Engineer: The starting design is a nanobody against a bacterial DNA-directed DNA polymerase, possibly just one domain of it.

Target: MSGRKIVHVDMDAFFASVEIRDHPSLRGKPVAVAYHGPRSVVTTASYEARAFGVHSALPLRMALQRCPGLIVVEPRMVVYREVSQQIQQVFHTYTDLVEMMSVDEAFLYLTNPL

Nanobody: QVQLQESGGGLVQAGDSLRLSCAASGRTISDLDMGWFRQAPGKEREFVAASAFVTLYVDSVKGRFTISRNNAKNTVYLQMNSLKPEDTAVYYCVAPEDGFLQGVLEPSGYDYWGQGTQVTVSS

Modelled complex:
């Protein structure tokens, strides 16, 4: 335990980052990933949207009130799983000890030198 | 090509907060992975946080430090809460030329470095 360095991976903005990668016209704009519907909540928000107080779990109706220019895109979970696998491959270049807790969170256990 | 300029360092007491800023020029940060390293006296440069396709934090700062961006201002921030004397270091803003998380945890993974800003936390 002593001397091992742990790195936390927060994938909170991950879905929005994927959508912006695939649709460059969204770059620099407030984006939320959410299903459309009266009971929908924001799954994730771009950094620009977060400046308006848009965050995960916020009701989509409230997000649109806080950020009238908000662009809403629907989740593409198959794509997110594929990108998550690519990210895992990069993490394994640093360590064999990678714990994927969920789509949203991972831990890297680094042994000796960083 | 890319120039990074840190600001917001200073002398504070344990338990205090600081927000570091890193203004970028030469490229739009919306296209860049960005990060923070720090170097304490007599130690090697240490990874602190990165804002990339995913957000990464070293365990010692997780829950206390938050990396964020304002793309309109072309600026990256490190909000540092609950500061401890062991957080005393020169903090460097960093960015790679290119890369998808390659070398993100190592100094050699970053092509551009700011001049550094000193953070000193007294007990």
């Amino acid at each position: 335990m002593s001397g091992r360095k742990i790195v936390h991976v927060d994938m909170d903005a991950f879905f929005a980052s994927v959508e912006i990668r695939d649709h460059p016209s969204l770059r620099g704009k407030p984006v939320a990933v959410a299903y459309h519907g009266p009971r929908s909540v924001v799954t994730t928000a771009s950094y620009e949207a977060r400046a308006f107080g848009v965050h995960s779990a916020l009701p989509l109706r409230m997000a649109l009130q806080r950020c009238p220019g908000l662009i809403v895109v629907e989740p593409r979970m198959v794509v997110y799983r594929e990108v998550s696998q690519q990210i895992q491959q990069v993490f394994h270049t640093y360590t064999d000890l990678v714990e994927m807790m969920s789509v949203d969170e991972a831990f890297l256990y680094l042994t000796n030198p960083l | 090509q890319v120039q990074l300029q840190e600001s917001g360092g200073g002398l504070v007491q344990a338990g205090d907060s600081l927000r570091l800023s890193c203004a970028a020029s030469g490229r739009t940060i919306s296209d860049l992975d960005m990060g923070w390293f720090r170097q304490a006296p007599g130690k090697e440069r240490e990874f602190v946080a990165a804002s990339a396709f995913v957000t990464l934090y070293v365990d010692s700062v997780k829950g206390r430090f938050t990396i964020s961006r304002n793309n309109a201002k072309n600026t990256v921030y490190l909000q540092m809460n609950s500061l401890k004397p062991e957080d005393t270091a020169v903090y460097y803003c960093v960015a790679p030329e290119d890369g998808f998380l390659q070398g993100v945890l190592e100094p050699s993974g970053y092509d551009y470095w700011g001049q550094g800003t000193q953070v000193t936390v007294s007990s």

How does it sit?

Analyst: Numbering each chain sequentially, CDR2 lies along a target strand, with binder T55, Y57 and D59 making backbone hydrogen bonds to target D10, H8 and I6. CDR3 covers the helix bearing target I87, V90 and Y94, and CDR1 reaches target R27. All structures and binding effects here are computed, not measured, and may be mistaken.

Engineer: Does V to A at position 58 make the nanobody bind more tightly?

Analyst: No, predicted binding is far weaker. Binder V58, in CDR2, rests against target K5, and with alanine no reliable bound arrangement emerges. A lone methyl group probably covers too little of this end of the strand. The starting design remains the baseline.

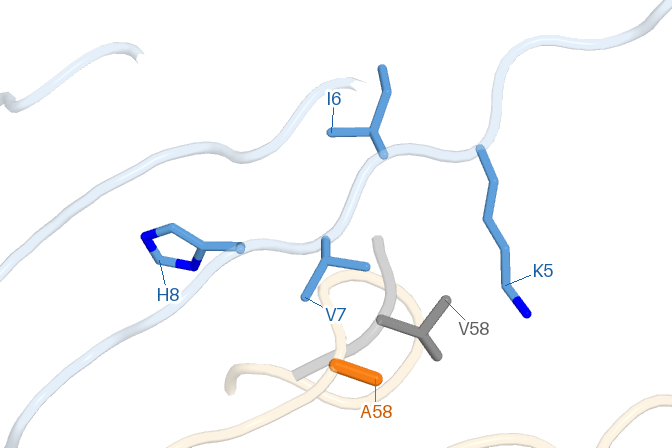
V to A at position 58 beside target K5, I6, V7 and H8, with the old side chain gray, the new one orange and target residues blue. Here and below, any dashes link polar atoms that lie close in one sampled model; the text follows the consensus of the predictions, so the two can differ.

Engineer: Does F to L at position 53 help, hurt or do neither?

Analyst: It helps, by prediction, and becomes the baseline. The CDR2 phenylalanine touches target F14, S17, V18, R21 and V83. Leucine keeps F14, S17 and V18, while binder T55 gains a hydrogen bond to target Y47. A smaller, more flexible hydrophobic group may settle better against this helix.

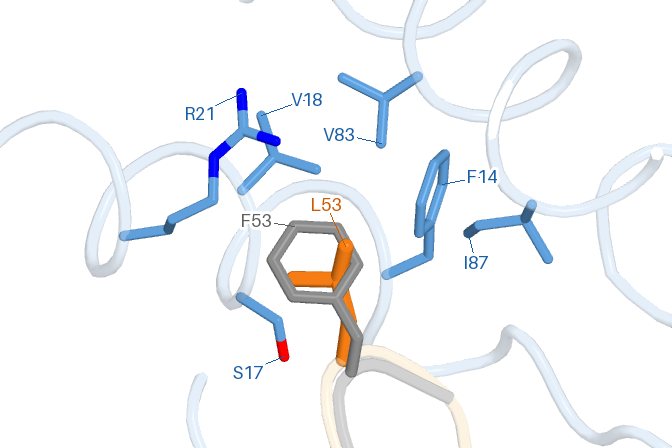
F to L at position 53, with target F14, S17, V18, R21, V83 and I87.

Engineer: Is the mutant with Y to I at position 57 a weaker or stronger partner?

Analyst: Neither, as modelled, so the baseline stays. Both residues bond to target H8 through the backbone, which needs no particular side chain. Binder framework F47 gains contact with target V7, without evident benefit.

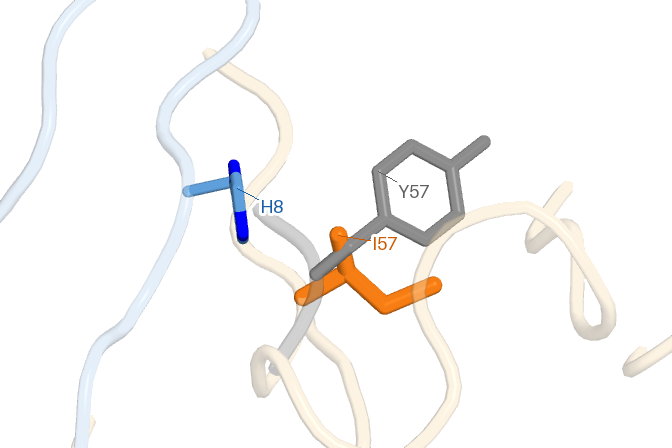
Y to I at position 57, next to target H8.

Engineer: What do T to H at position 55 and L to V at position 101 together do to the complex?

Analyst: They weaken it greatly in the prediction and are dropped. In the baseline, binder T55 bonds to target D10 and Y47, and CDR3's L101 leans on target I87. The mutant finds no convincing placement. Histidine might fit poorly or valine fall short, but the effects cannot be separated.

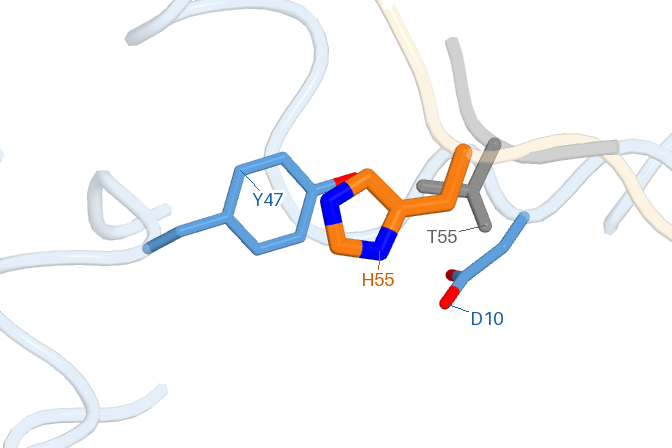
T to H at position 55, with target D10 and Y47.

Engineer: Does L to V at position 56 lose affinity?

Analyst: Yes, the predicted loss is large, so leucine stays. It fits against target V7, V9 and F91, a hydrophobic patch spanning strand and helix. Valine yields no dependable complex, perhaps because it is shorter and branches too near the backbone to fill that space.

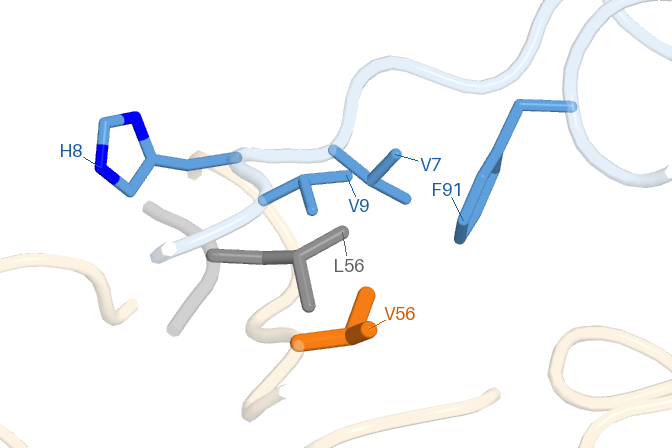
L to V at position 56, among target V7, H8, V9 and F91.

Engineer: With D to F at position 31, is binding increased, decreased or unchanged?

Analyst: Computed binding is about unchanged, and the baseline stands. This CDR1 residue loses its salt bridge to target R27, and phenylalanine finds no lasting partner. Binder framework R69 and N71 pick up target Y47 and E48. Either they compensate or the salt bridge contributes little.

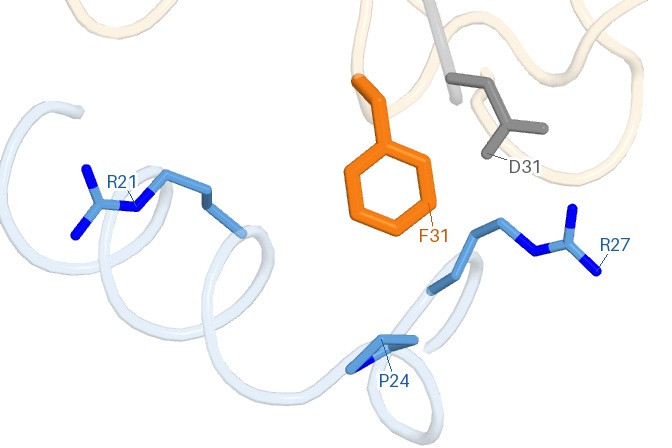
D to F at position 31, near target R21, P24 and R27.

Engineer: Does Y to F at position 57 bind more tightly than the baseline?

Analyst: No, predicted binding is essentially the same, and tyrosine is retained. The backbone bond to target H8 survives, so the hydroxyl looks dispensable. A new salt bridge between binder K62 and target E105 brings no clear gain.

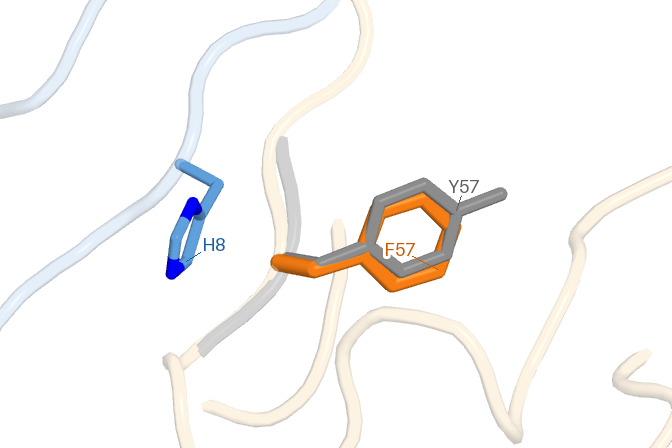
Y to F at position 57, next to target H8.

Engineer: How do you rate L to E at position 53?

Analyst: It hurts badly in the model, with no credible docking, so leucine remains. Glutamate brings a charge to where leucine meets target F14, S17 and V18. Shielding a carboxylate from water there is probably costly, consistent with both phenylalanine and leucine being accepted.

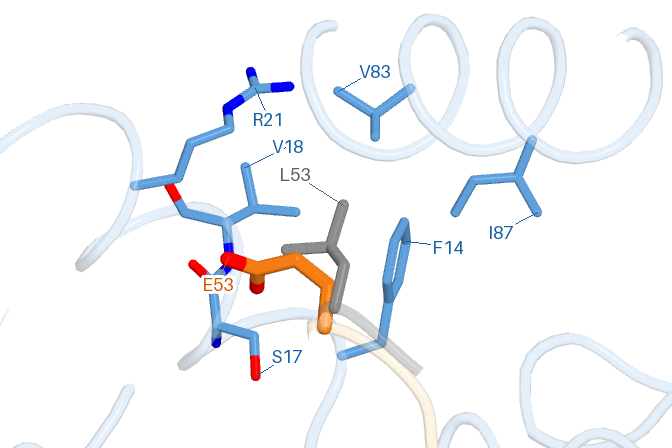
L to E at position 53, laid onto the earlier design's pose, with target F14, S17, V18 and R21.

Engineer: Does Q to P at position 102 make a weaker or stronger partner?

Analyst: Apparently neither, by prediction, and it is not adopted. The CDR3 glutamine only grazes target V90, T93 and Y94, and proline just brushes V90. The loop seems to accept a rigid residue where there is little contact to lose.

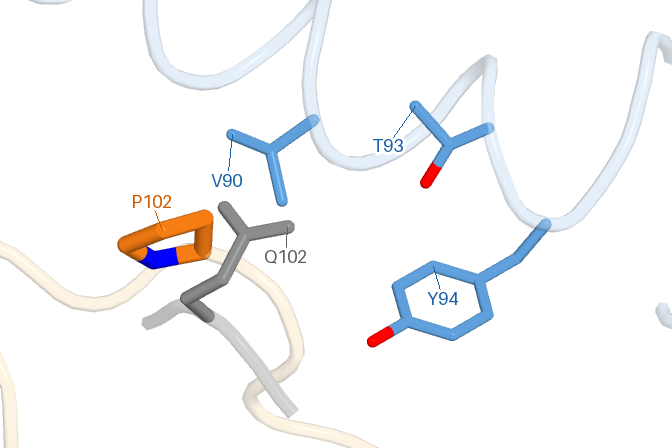
Q to P at position 102, with target V90, T93 and Y94.

Engineer: How do L to F at position 56 and L to M at position 105 affect the complex's strength?

Analyst: They are predicted to weaken it severely, so both leucines stay. Binder L56 meets target V7, V9 and F91, while CDR3's L105 meets target V7, Y94 and L110. The mutant has no trustworthy binding mode. Both replacements are hydrophobic, suggesting that shape matters, though either could be responsible.

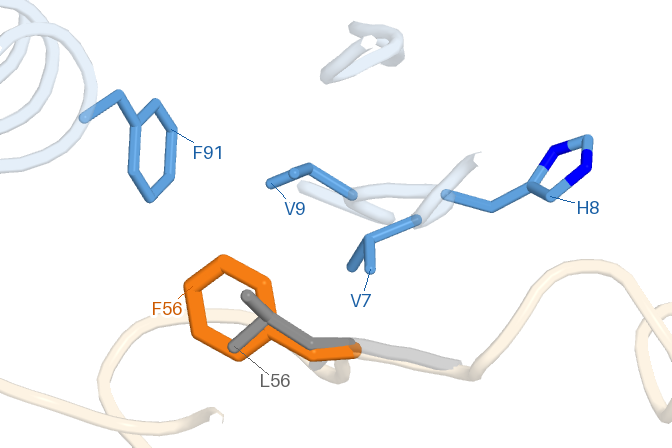
L to F at position 56, laid onto the earlier design's pose, with target V7, H8, V9 and F91.

Engineer: Does A to V at position 52 cost affinity?

Analyst: No, modelled affinity is preserved, and the baseline is kept. The CDR2 alanine skims target S17, and valine makes no consistent contact. Binder L101 gains target V90 while binder T55 loses its bond to target Y47, with little net effect.

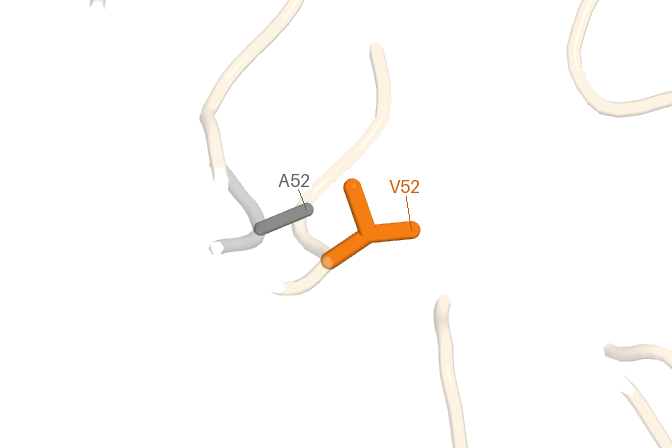
A to V at position 52, with no target residue close enough to be drawn.

Engineer: How would you classify binding after F to L at position 100?

Analyst: Increased, in the prediction, making this the baseline. The CDR3 phenylalanine lies against target V83 and I87, whereas leucine only grazes target V90. Binder F47 gains target V7, but that also happens with isoleucine at position 57, to no benefit. The contacts do not explain this improvement.

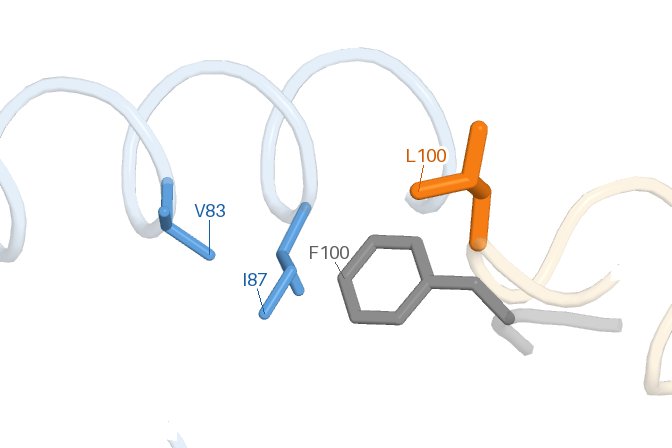
F to L at position 100, with target V83 and I87.

Engineer: Does V to L at position 54 tighten binding?

Analyst: No, computed binding is much weaker, so valine stays. It nestles against target V9, M11 and F14. Leucine keeps these and also reaches target I87 and F91, but binder L53 loses touch with target R21. The longer side chain may overfill the space and shift its neighbour, so more contact need not mean a better fit.

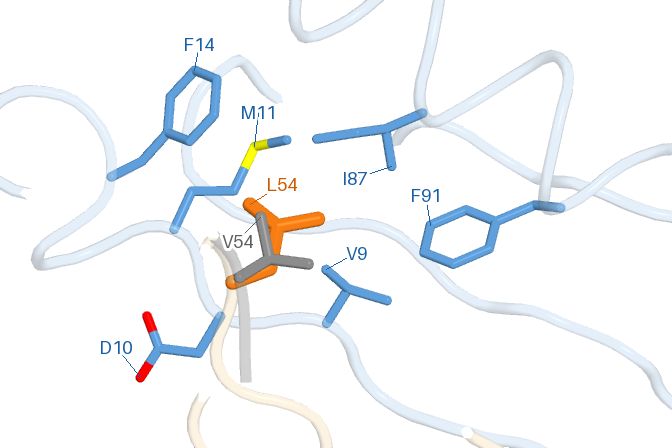
V to L at position 54, among target V9, M11, F14, I87 and F91.

Engineer: Do L to I at position 56 and L to V at position 101 help or hurt?

Analyst: They hurt greatly, by prediction, and neither is kept. Binder L56 normally meets target V7, V9 and F91, and binder L101 meets target I87, but this mutant settles into no clear position. Both substitutions move the branch point toward the backbone. That echoes valine at position 56, although this pair cannot isolate a cause.

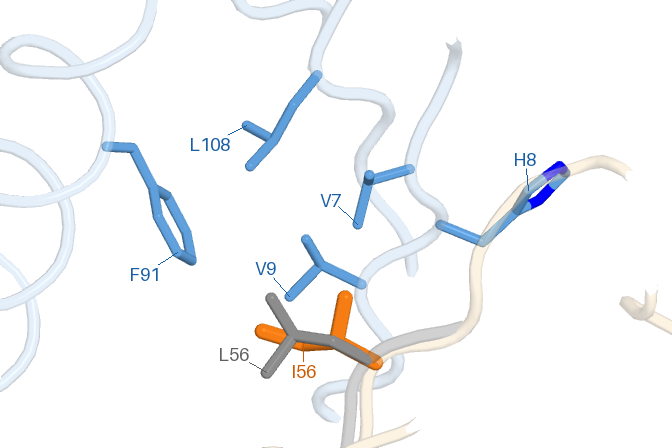
L to I at position 56, laid onto the earlier design's pose, with target V7, V9, F91 and L108.

Engineer: With T to K at position 55 and V to W at position 58, is the nanobody a weaker or stronger partner?

Analyst: Stronger, the model suggests, and both enter the baseline. Binder K55 keeps the backbone bond to target D10 and lies against target Y47. Where V58 now only skims target I6 and V7, tryptophan spreads across target K5, V7 and L110. Binder Q102 gains target V90, and binder F47 leaves target V7. The broad ring plausibly covers more nonpolar surface, but this mutant alone cannot divide the credit.

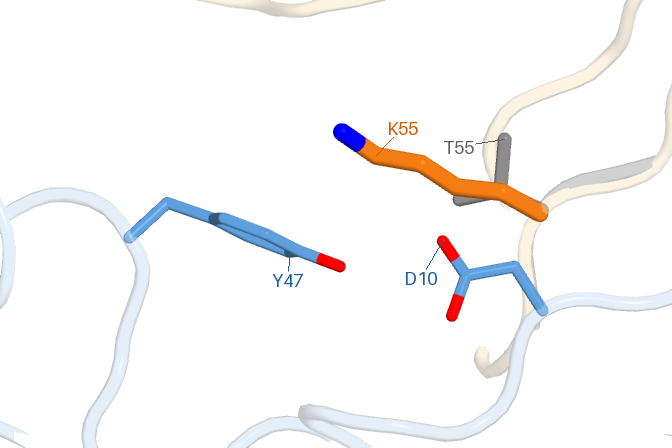
T to K at position 55, with target D10 and Y47.

Engineer: What does E to D at position 106 do to the complex?

Analyst: It weakens the predicted complex, so glutamate stays. This CDR3 residue rests on target Y94, while aspartate holds no steady contact. The charge is the same, so the shorter reach is the likely cause.

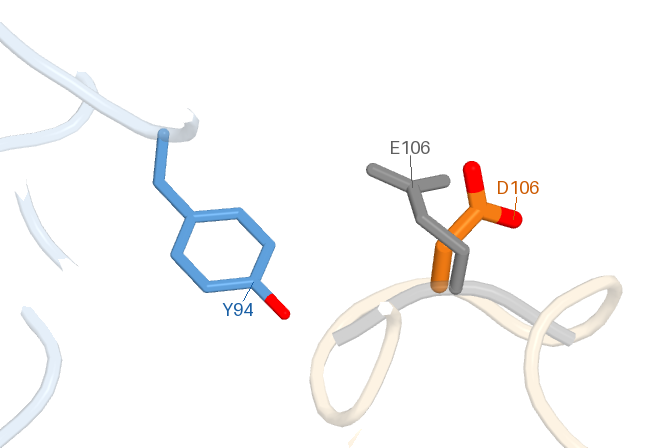
E to D at position 106, beside target Y94.

Engineer: Does W to V at position 58 lose affinity?

Analyst: Yes, predicted affinity falls, and tryptophan is retained. Its packing on target K5, V7 and L110 gives way to glancing contact with I6, V7 and H8. Binder F47 returns to target V7, and binder Q102 loses target V90. Because K55 is still present, this isolates a benefit from tryptophan, while lysine's own contribution remains uncertain.

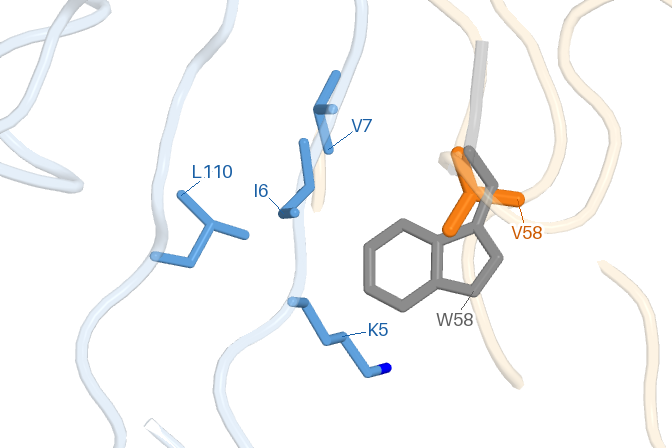
W to V at position 58, with target K5, I6, V7 and L110.

Engineer: Which design comes out best overall?

Analyst: The one carrying F to L at positions 53 and 100, T to K at position 55 and V to W at position 58. It is predicted to bind far better than the start, with a confidently modelled interface.

Its sequence: QVQLQESGGGLVQAGDSLRLSCAASGRTISDLDMGWFRQAPGKEREFVAASALVKLYWDSVKGRFTISRNNAKNTVYLQMNSLKPEDTAVYYCVAPEDGLLQGVLEPSGYDYWGQGTQVTVSS

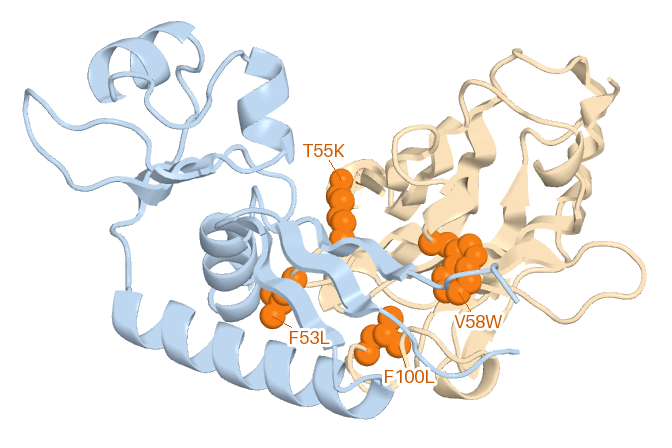
The whole final complex, with the target pale blue, the binder pale orange and side chains that differ from the start as orange spheres.

Engineer: What does this target want from a binder?

Analyst: The predictions favor CDR2 backbone pairing with target I6, H8 and D10, supported by well-sized hydrophobic side chains. That means leucine at binder position 53 against the F14 helix, compact valine at 54, leucine at 56 on target V7 and V9, and broad tryptophan at 58 over target K5, V7 and L110.

In CDR3, they favor leucine over phenylalanine at 100 and glutamate at 106 to reach target Y94, which also bonds to the backbone of binder G103 and V104. Binder L101 and L105 are sensible to keep, though neither is tested alone. Positions 31, 52, 57 and 102 tolerate the substitutions tried.

The predictions argue against a negative charge at 53, a longer side chain at 54, and shorter ones at 56, 58 or 106.